Interviewer: How does an antibody grip a surface crowded with arginines and lysines, whose charged tips sit on long, greasy stems? That is the problem at this site on an SprT-like domain-containing protein from Burkholderiaceae.

The target is: MKYAPDILLRRRCDLGLCIDERDYLREMRRLKIKSPNAFVTAGKSATMHWFDHKRGGDDLAIVCIDMMRLRKCPGTAIAALLVHEAVHVFQSIRESMGEEHPSSEFEAYSIQRISQDLMFMYQQSMKKVKRRSS

The starting antibody Fv is: VH: EVQLVQSGAEVKKPGSSVKVSCKASGYTFTDYDIHWVRQAPGQGLEWIGEIFTFFDLALYNQKFKDRATLTVDKSTSTAYMELSSLRSEDTAVYYCARDGGDPLPVVFDVWGQGTLVTVSS VL: DIQMTQSPSSVSASVGDRVTITCKASQSVGDEFAWYQQKPGKSPKLLIYKVSGLQSGVPSRFSDSGSGTDFTLTISSLQPEDFATYFCQQGNDDPLTFGGGTKVEIK

Predicted complex (target, then binder):
């Protein structure tokens, strides 16, 4: 592959979705993050959190969604929000690789894949699977 | 042996505050979160909130958010619930309960003995 | 808020009887569900979680079934120590909510 899955794989970014503040705080405790950022930034419906590994571990992106603010939104609005957050995830991956100007196809494919993964996890969360281990 | 031991019964006047303690023993206090639940006489159970002992950070039932304060003292493995602006309908037995933690659902596997708070004029 | 509706509110039964208690959530709670037993003057005690997960020390005569919105607790052969009030609880949405309780009485 011309846009090295090796770059993504070597700097692998585990991706999580969290729709519940309790689950977010449980994961922060599991990760031993003593001063976690707020689940969602004040006034926002979603926040992408980025965590650098310290040694040999993968980077981690956790997208948090305030379902309370979104309780009456149609599924298309939630999907659009997840695409918006996928762009933030891609921007962080790009920065971690030092890539300022990725090709149009690399960007398009990456955002498509991240969006699909977020949407899948959202569907699983609606079945009350609150966490994805990886 | 895992235990949660609560402070004794209290009689309070309307408009005052109460602070109930819950001392944990037999486990690592910061590995498990503490919930507070109350039961009015002859009634069901009502969730007040949860404190994440690791963070000293609370989530509240919206009904109580303006009047309840959940805190911890990590050095004594003790959780506290303070309820202000007391009314007669706040008369209840107040329980602390330990969250079983991941991978369990949100369940309360250990309960304190309960603290009766009576609000009367 | 997710309403948890228990039925019946009370049941009179004899030792050896099969007792069934139901709990209905106003919306799906997935597997974020538990049953508690409470004897007079005592704290609640966890019985079953994640549908079919027995708490340690709970007799095998206690079982549950159901998913999503409809849940059932069954006591296959009622014993004298089982006369108590039983509560369901959901952990899916805040605020966490409990059923109104089912009192299981002798005779």
């Amino acid at each position: 592959m011309k846009y090295a899955p090796d770059i993504l794989l070597r700097r692998r970014c585990d991706l999580g979705l969290c729709i519940d503040e309790r689950d977010y705080l449980r994961e922060m405790r599991r990760l031993k993050i003593k001063s976690p950022n707020a689940f969602v930034t004040a006034g926002k419906s979603a926040t992408m959190h980025w965590f650098d590994h310290k040694r040999g571990g993968d980077d981690l992106a956790i997208v948090c969604i305030d379902m309370m603010r979104l309780r009456k939104c149609p599924g298309t609005a939630i999907a659009a929000l997840l695409v918006h957050e996928a762009v933030h995830v891609f921007q962080s991956i790009r920065e971690s690789m030092g890539e300022e100007h990725p090709s149009s196809e690399f960007e398009a494919y990456s955002i498509q894949r991240i969006s699909q993964d977020l949407m899948f996890m959202y569907q699983q969360s609606m079945k009350k699977v609150k966490r994805r281990s990886s | 042996e895992v235990q949660l031991v609560q402070s004794g019964a209290e009689v309070k006047k309307p408009g005052s505050s109460v602070k109930v303690s819950c001392k944990a023993s037999g486990y690592t206090f910061t590995d498990y979160d503490i919930h507070w639940v109350r039961q009015a006489p002859g009634q069901g159970l009502e969730w007040i909130g949860e404190i994440f002992t690791f963070f000293d950070l609370a989530l509240y039932n919206q009904k109580f958010k303006d009047r309840a304060t959940l805190t911890v003292d990590k050095s004594t493995s003790t959780a506290y619930m303070e309820l202000s602006s007391l009314r007669s309908e706040d008369t209840a037995v107040y329980y602390c309960a330990r969250d079983g933690g991941d991978p369990l659902p949100v369940v309360f596997d250990v309960w304190g003995q309960g603290t009766l708070v009576t609000v009367s004029s | 808020d997710i309403q948890m509706t228990q039925s019946p509110s009370s049941v009179s039964a004899s030792v050896g009887d099969r007792v069934t208690i139901t709990c209905k959530a106003s919306q799906s709670v997935g597997d974020e569900f538990a049953w508690y037993q409470q004897k007079p003057g005592k704290s609640p005690k966890l019985l079953i979680y994640k549908v079919s997960g027995l708490q340690s020390g709970v007799p095998s005569r206690f079982s549950d079934s159901g998913s999503g919105t409809d849940f059932t607790l069954t006591i296959s052969s009622l014993q004298p120590e089982d006369f108590a009030t039983y509560f369901c609880q959901q952990g899916n949405d805040d605020p966490l909510t409990f059923g109104g309780g089912t009192k299981v009485e002798i005779k």

Designer: Every judgment of binding here comes from computation rather than experiment, as does every structure. Binder residues carry HC for heavy chain or LC for light chain, and the rest are the target's. Numbering is sequential along each chain. Each step is compared with the baseline, the best design so far.

Interviewer: What does LC V29L do?

Designer: It is predicted to bind about as well, so the baseline stays. LC Val29 only grazes Lys128, and the longer leucine finds no lasting contact.

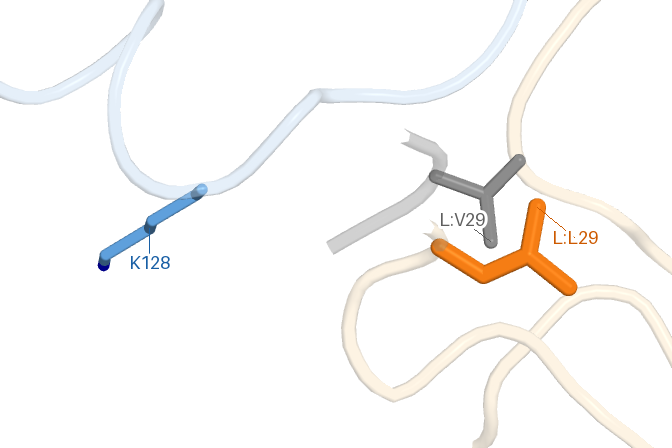
LC V29L near target Lys128, with the old side chain gray, the new one orange and the target blue. These views use one predicted model apiece and draw its polar contacts as dashes; the discussion ignores those that don't recur across predictions.

Interviewer: And HC T30K + F54D + L59D?

Designer: That is expected to hurt badly. HC Thr30 skims Arg29, HC Phe54 lies against Arg29 and Lys34, and HC Leu59 against Glu21 and Arg22. The variant cannot be placed reliably. Charging two hydrophobic contacts may be costly, but no swap is isolated.

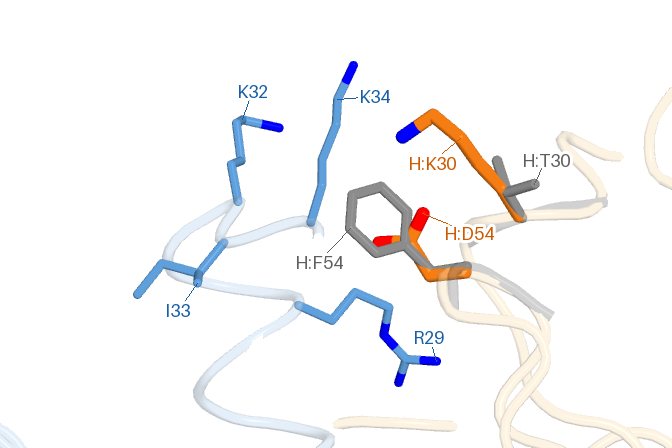
HC F54D + T30K on the earlier pose, with target Arg29, Lys32 and Lys34.

Interviewer: What about HC D99Q alone?

Designer: It is predicted to bind far worse. HC Asp99 forms a salt bridge with Arg26, which neutral glutamine cannot do. That loss may be why no dependable pose emerges.

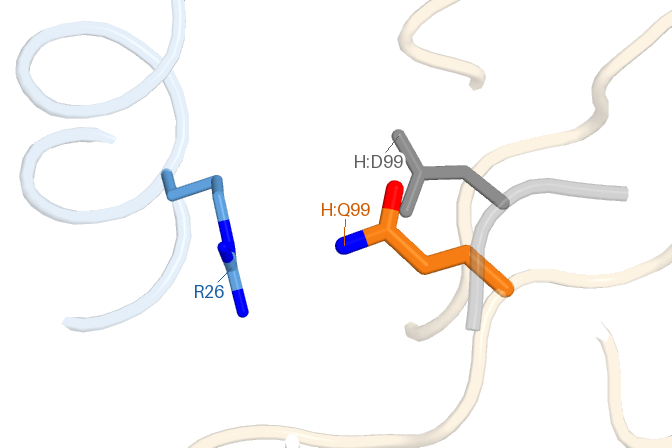
HC D99Q beside target Arg26.

Interviewer: How does HC F55Y + G101Y fare?

Designer: Much worse, by prediction, with no trustworthy pose. HC Phe55 nestles among Leu25, Met28, Arg29, Lys34 and Pro36, while HC Gly101 brushes Arg26. A hydroxyl in that patch or a ring replacing glycine could each spoil the fit.

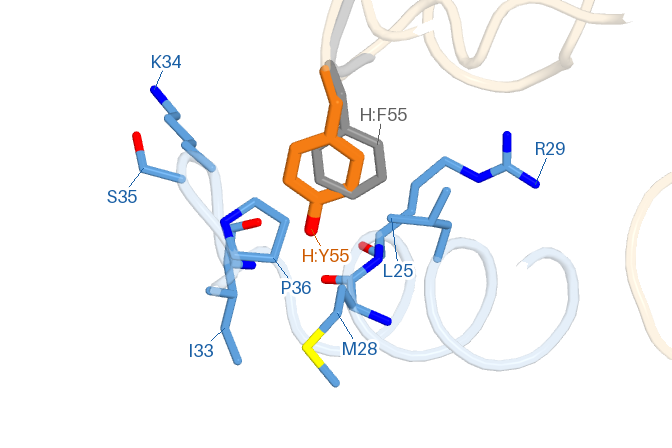
HC F55Y on the earlier pose, among target Leu25, Met28, Arg29, Lys34 and Pro36.

Interviewer: Next is HC E50T + LC D94S.

Designer: This pair is expected to hurt severely. HC Glu50 and LC Asp94 both form salt bridges with Arg22. Two neutral hydroxyls would leave that arginine without either charged partner, though the new geometry is uncertain.

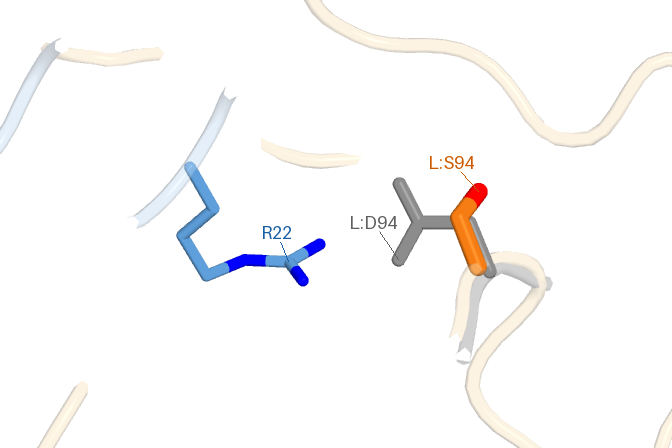
LC D94S on the earlier pose, beside target Arg22.

Interviewer: What of HC L59E + LC S28T + LC L96D?

Designer: Predicted binding is far worse, and the placement is unclear. LC Ser28 just reaches Lys128, and LC Leu96 just reaches Arg22. Replacing HC Leu59 with glutamate could put like charges together at Glu21, though the other swaps may contribute.

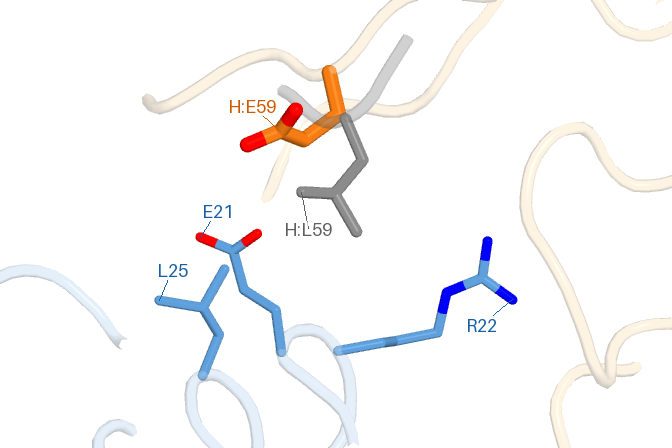
HC L59E with target Glu21, Arg22 and Leu25.

Interviewer: And HC F54M + LC N92D?

Designer: This step is expected to help, and both swaps enter the baseline. HC Met54 rests on Arg29 and Lys32, where phenylalanine meets Arg29 and Lys34. LC Asn92 grazes Lys128 and Lys130, while the aspartate holds no steady contact. Flexible methionine may suit those long stems, or the added acid may suit the positive surface.

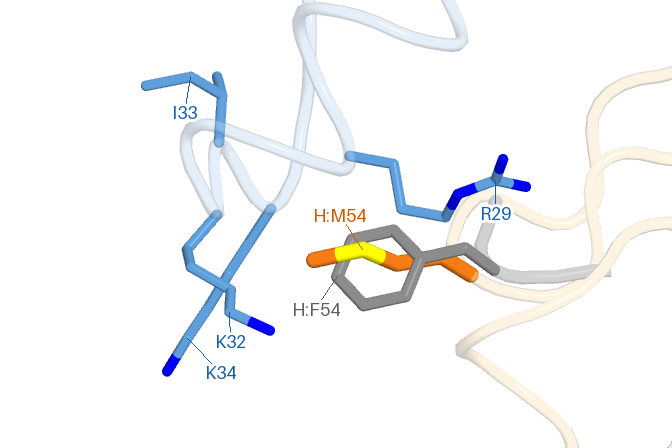
HC F54M with target Arg29, Lys32 and Lys34.

Interviewer: What happens with HC F52E + HC L59W + LC L96Y?

Designer: It is predicted to bind much worse, without a credible pose. HC Phe52 covers Arg22, Leu25 and Arg26, and glutamate gives up that broad face. HC Leu59 and, marginally, LC Leu96 touch Arg22, where bigger rings might crowd.

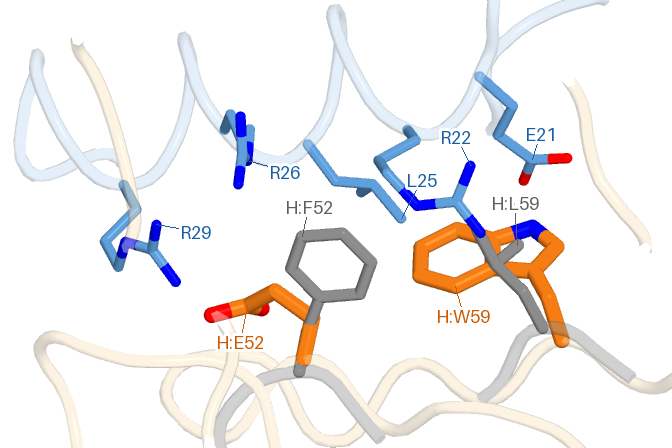
HC L59W + F52E on the earlier pose, with target Glu21, Arg22, Leu25 and Arg26.

Interviewer: And HC F52I + LC G30D?

Designer: That is expected to hurt greatly, leaving the complex unresolved. LC Gly30 has no stable contact, so I suspect branched isoleucine cannot replace the flat ring of HC Phe52. Losing the glycine could also distort its loop.

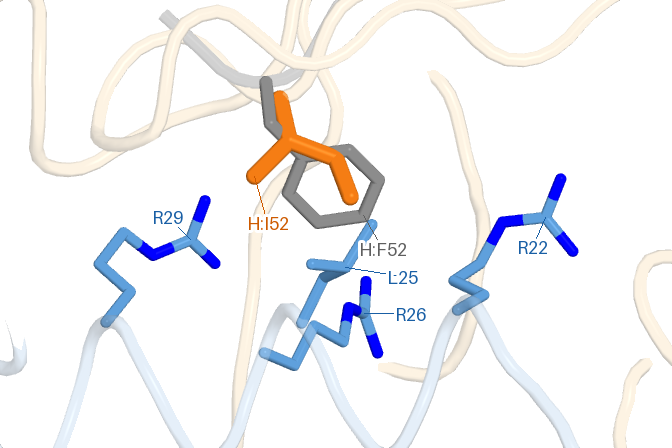
HC F52I on the earlier pose, with target Arg22, Leu25, Arg26 and Arg29.

Interviewer: How about HC D33S + HC V106I + LC D92G?

Designer: The prediction is far worse binding, with no reliable arrangement to inspect. In the baseline, HC Asp33 pairs with the charge of Arg29, HC Val106 lightly touches Arg22 and Arg26, and LC Asp92 has no regular partner. These contacts don't single out a cause.

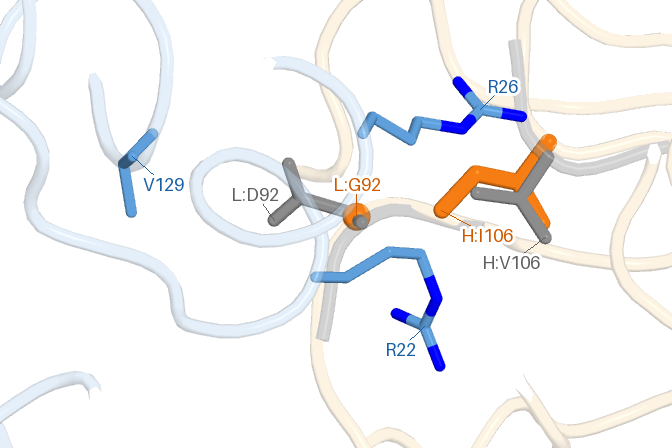
HC V106I + LC D92G on the earlier pose, with target Arg22, Arg26 and Val129.

Interviewer: What does HC D33S do by itself?

Designer: It is predicted to bind better and joins the baseline. The salt bridge to Arg29 becomes a hydrogen bond, and HC Phe52 gains packing on Arg29 while losing Arg22. Perhaps the smaller serine lets the arginine settle against the ring. The previous loss therefore seems to involve one or both companion swaps.

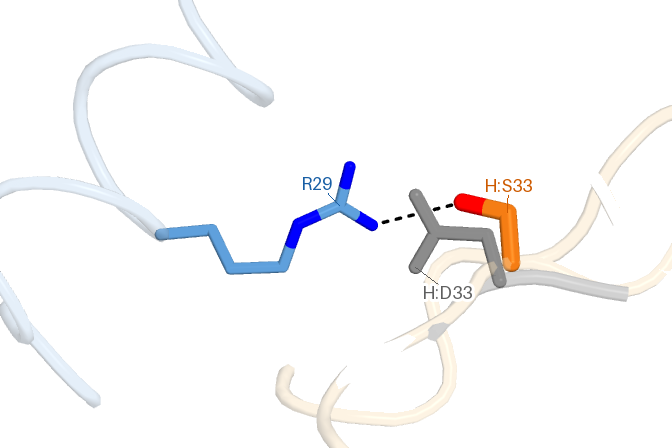
HC D33S beside target Arg29.

Interviewer: Then HC M54T + F55Y + V106G?

Designer: Those are expected to hurt a great deal, and the pose is doubtful. Threonine shortens the reach of HC Met54 toward Arg29, Lys32 and Lys34, and glycine removes the side chain of HC Val106 near Arg22 and Arg26. Tyrosine again replaces HC Phe55, which is suspicious but not conclusive.

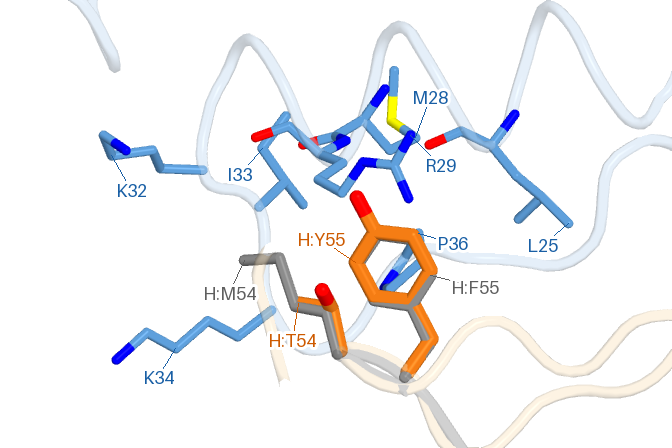
HC F55Y + M54T on the earlier pose, with target Leu25, Met28, Arg29, Lys32 and Lys34.

Interviewer: What about HC L57K + HC L104Q + LC S28E?

Designer: Together they are expected to help, and all are carried forward. HC Lys57 leans on Leu25, which leucine only brushes. HC Gln104 keeps the backbone hydrogen bond to Arg26. LC Glu28 lies against Arg131, whereas serine grazes Lys128.

Elsewhere, HC Asp102 moves its salt bridge from Arg26 to Arg29 while packing against Arg26. HC Phe52 regains Arg22, HC Met54 loses Lys32, and LC Asp93 escapes the like charge of Asp20. The gain may come from this wider resettling.

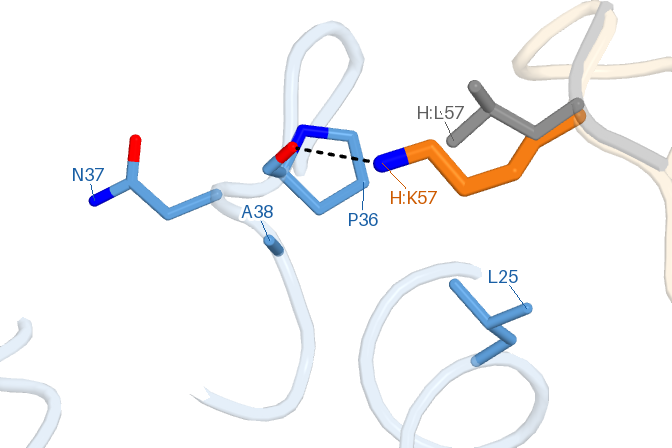
HC L57K with target Leu25 and Pro36.

Interviewer: And HC Y32L + D99G + D102N?

Designer: It is predicted to bind worse. HC Leu32 skims Arg29 as the tyrosine does. HC Gly99 loses the Arg26 salt bridge, HC Asn102 trades the Arg29 bridge for a hydrogen bond to Glu27, and HC Val106 leaves Arg22. New backbone hydrogen bonds from HC Gly100 and HC Gly101 to Arg26 may explain why this costs less than HC D99Q.

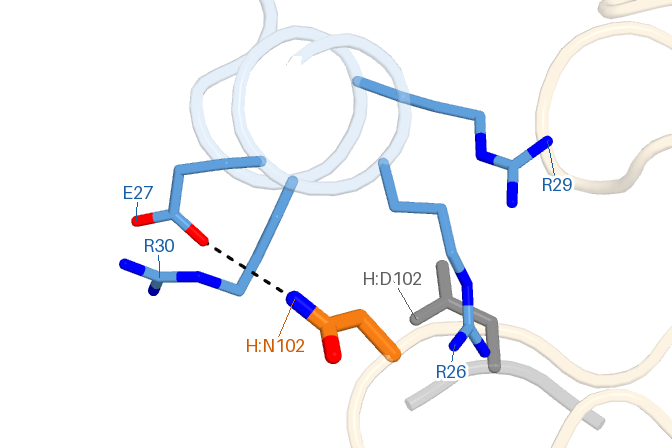
HC D102N with target Arg26, Glu27 and Arg29.

Interviewer: How does HC M54Y + L59H + D102Y do?

Designer: Expect it to hurt heavily. Rings replace HC Met54 on Arg29, HC Leu59 on Glu21, Arg22 and Leu25, and the salt-bridging HC Asp102. Bulk and lost charge are plausible causes, but there is no firm pose to check.

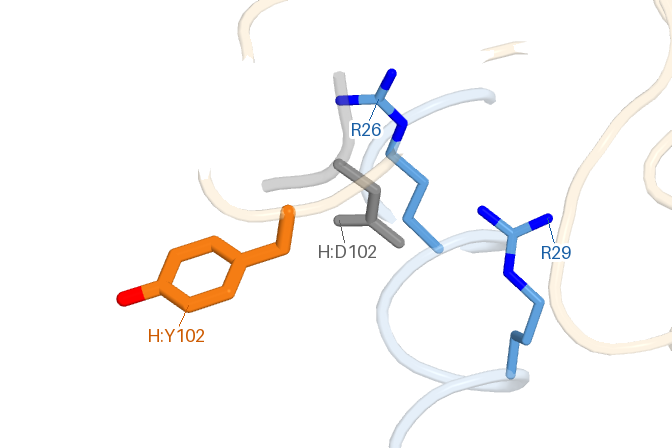
HC D102Y on the earlier pose, with target Arg26 and Arg29.

Interviewer: What about HC D31Y?

Designer: It is predicted to bind far worse. HC Asp31 grazes Arg29 and Lys32, and tyrosine still grazes Arg29. HC Val106 loses Arg22, while HC Asp102 gains a bridge to Arg26. These small shifts don't explain so large a drop.

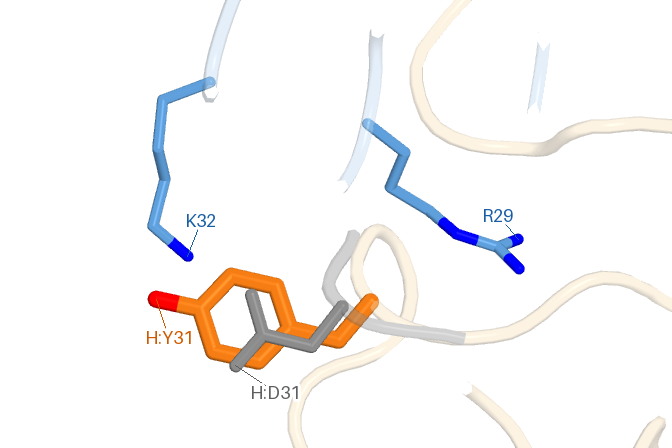
HC D31Y with target Arg29 and Lys32.

Interviewer: And HC D102W?

Designer: That swap is expected to hurt sharply, with no convincing pose. HC Asp102 rests on Arg26 and bridges to Arg29. Tryptophan is bulky and neutral, and the asparagine and tyrosine variants also lose ground, suggesting a small acid suits this spot.

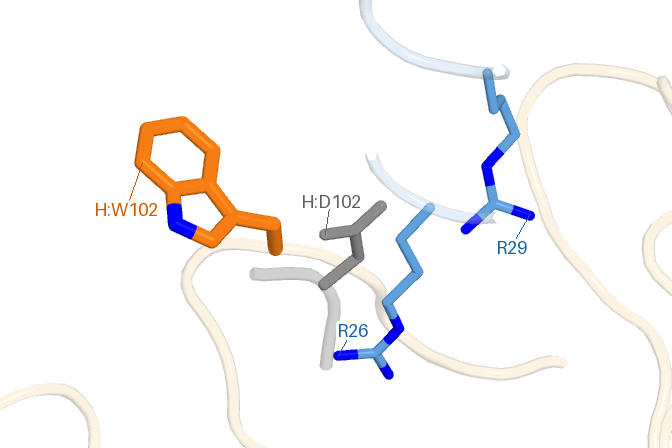
HC D102W with target Arg26 and Arg29.

Interviewer: Which design is best overall?

Designer: The one carrying HC D33S + F54M + L57K + L104Q and LC S28E + N92D. It is predicted to bind far better than the start, with a confidently modelled interface.

Its sequence is: VH: EVQLVQSGAEVKKPGSSVKVSCKASGYTFTDYSIHWVRQAPGQGLEWIGEIFTMFDKALYNQKFKDRATLTVDKSTSTAYMELSSLRSEDTAVYYCARDGGDPQPVVFDVWGQGTLVTVSS VL: DIQMTQSPSSVSASVGDRVTITCKASQEVGDEFAWYQQKPGKSPKLLIYKVSGLQSGVPSRFSDSGSGTDFTLTISSLQPEDFATYFCQQGDDDPLTFGGGTKVEIK

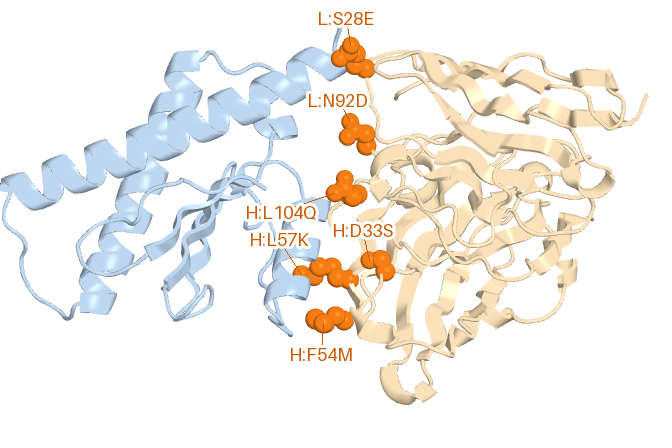
The final complex, with the target pale blue, the binder pale orange and side chains that differ from the start as orange spheres.

Interviewer: So what does this target want from a binder?

Designer: The predictions favor well-placed acids: HC Glu50 and LC Asp94 at Arg22, HC Asp99 at Arg26, and HC Asp102 at Arg29. In the final model, LC Asp92 also pairs with Lys128 and LC Asp93 with Arg132, while LC Glu28 lies along Arg131. Charge is not always preferred, since serine beats aspartate at HC position 33.

They also favor hydrophobic cover for Leu25 and the arginine stems, from the rings of HC Phe52 and HC Phe55 and the aliphatic chains of HC Met54, HC Lys57 and HC Leu59. They argue against neutralizing the central acids or placing large rings at HC positions 31 and 102. Less certainly, because those swaps come in groups, they disfavor replacing either phenylalanine or putting acids or rings at HC position 59.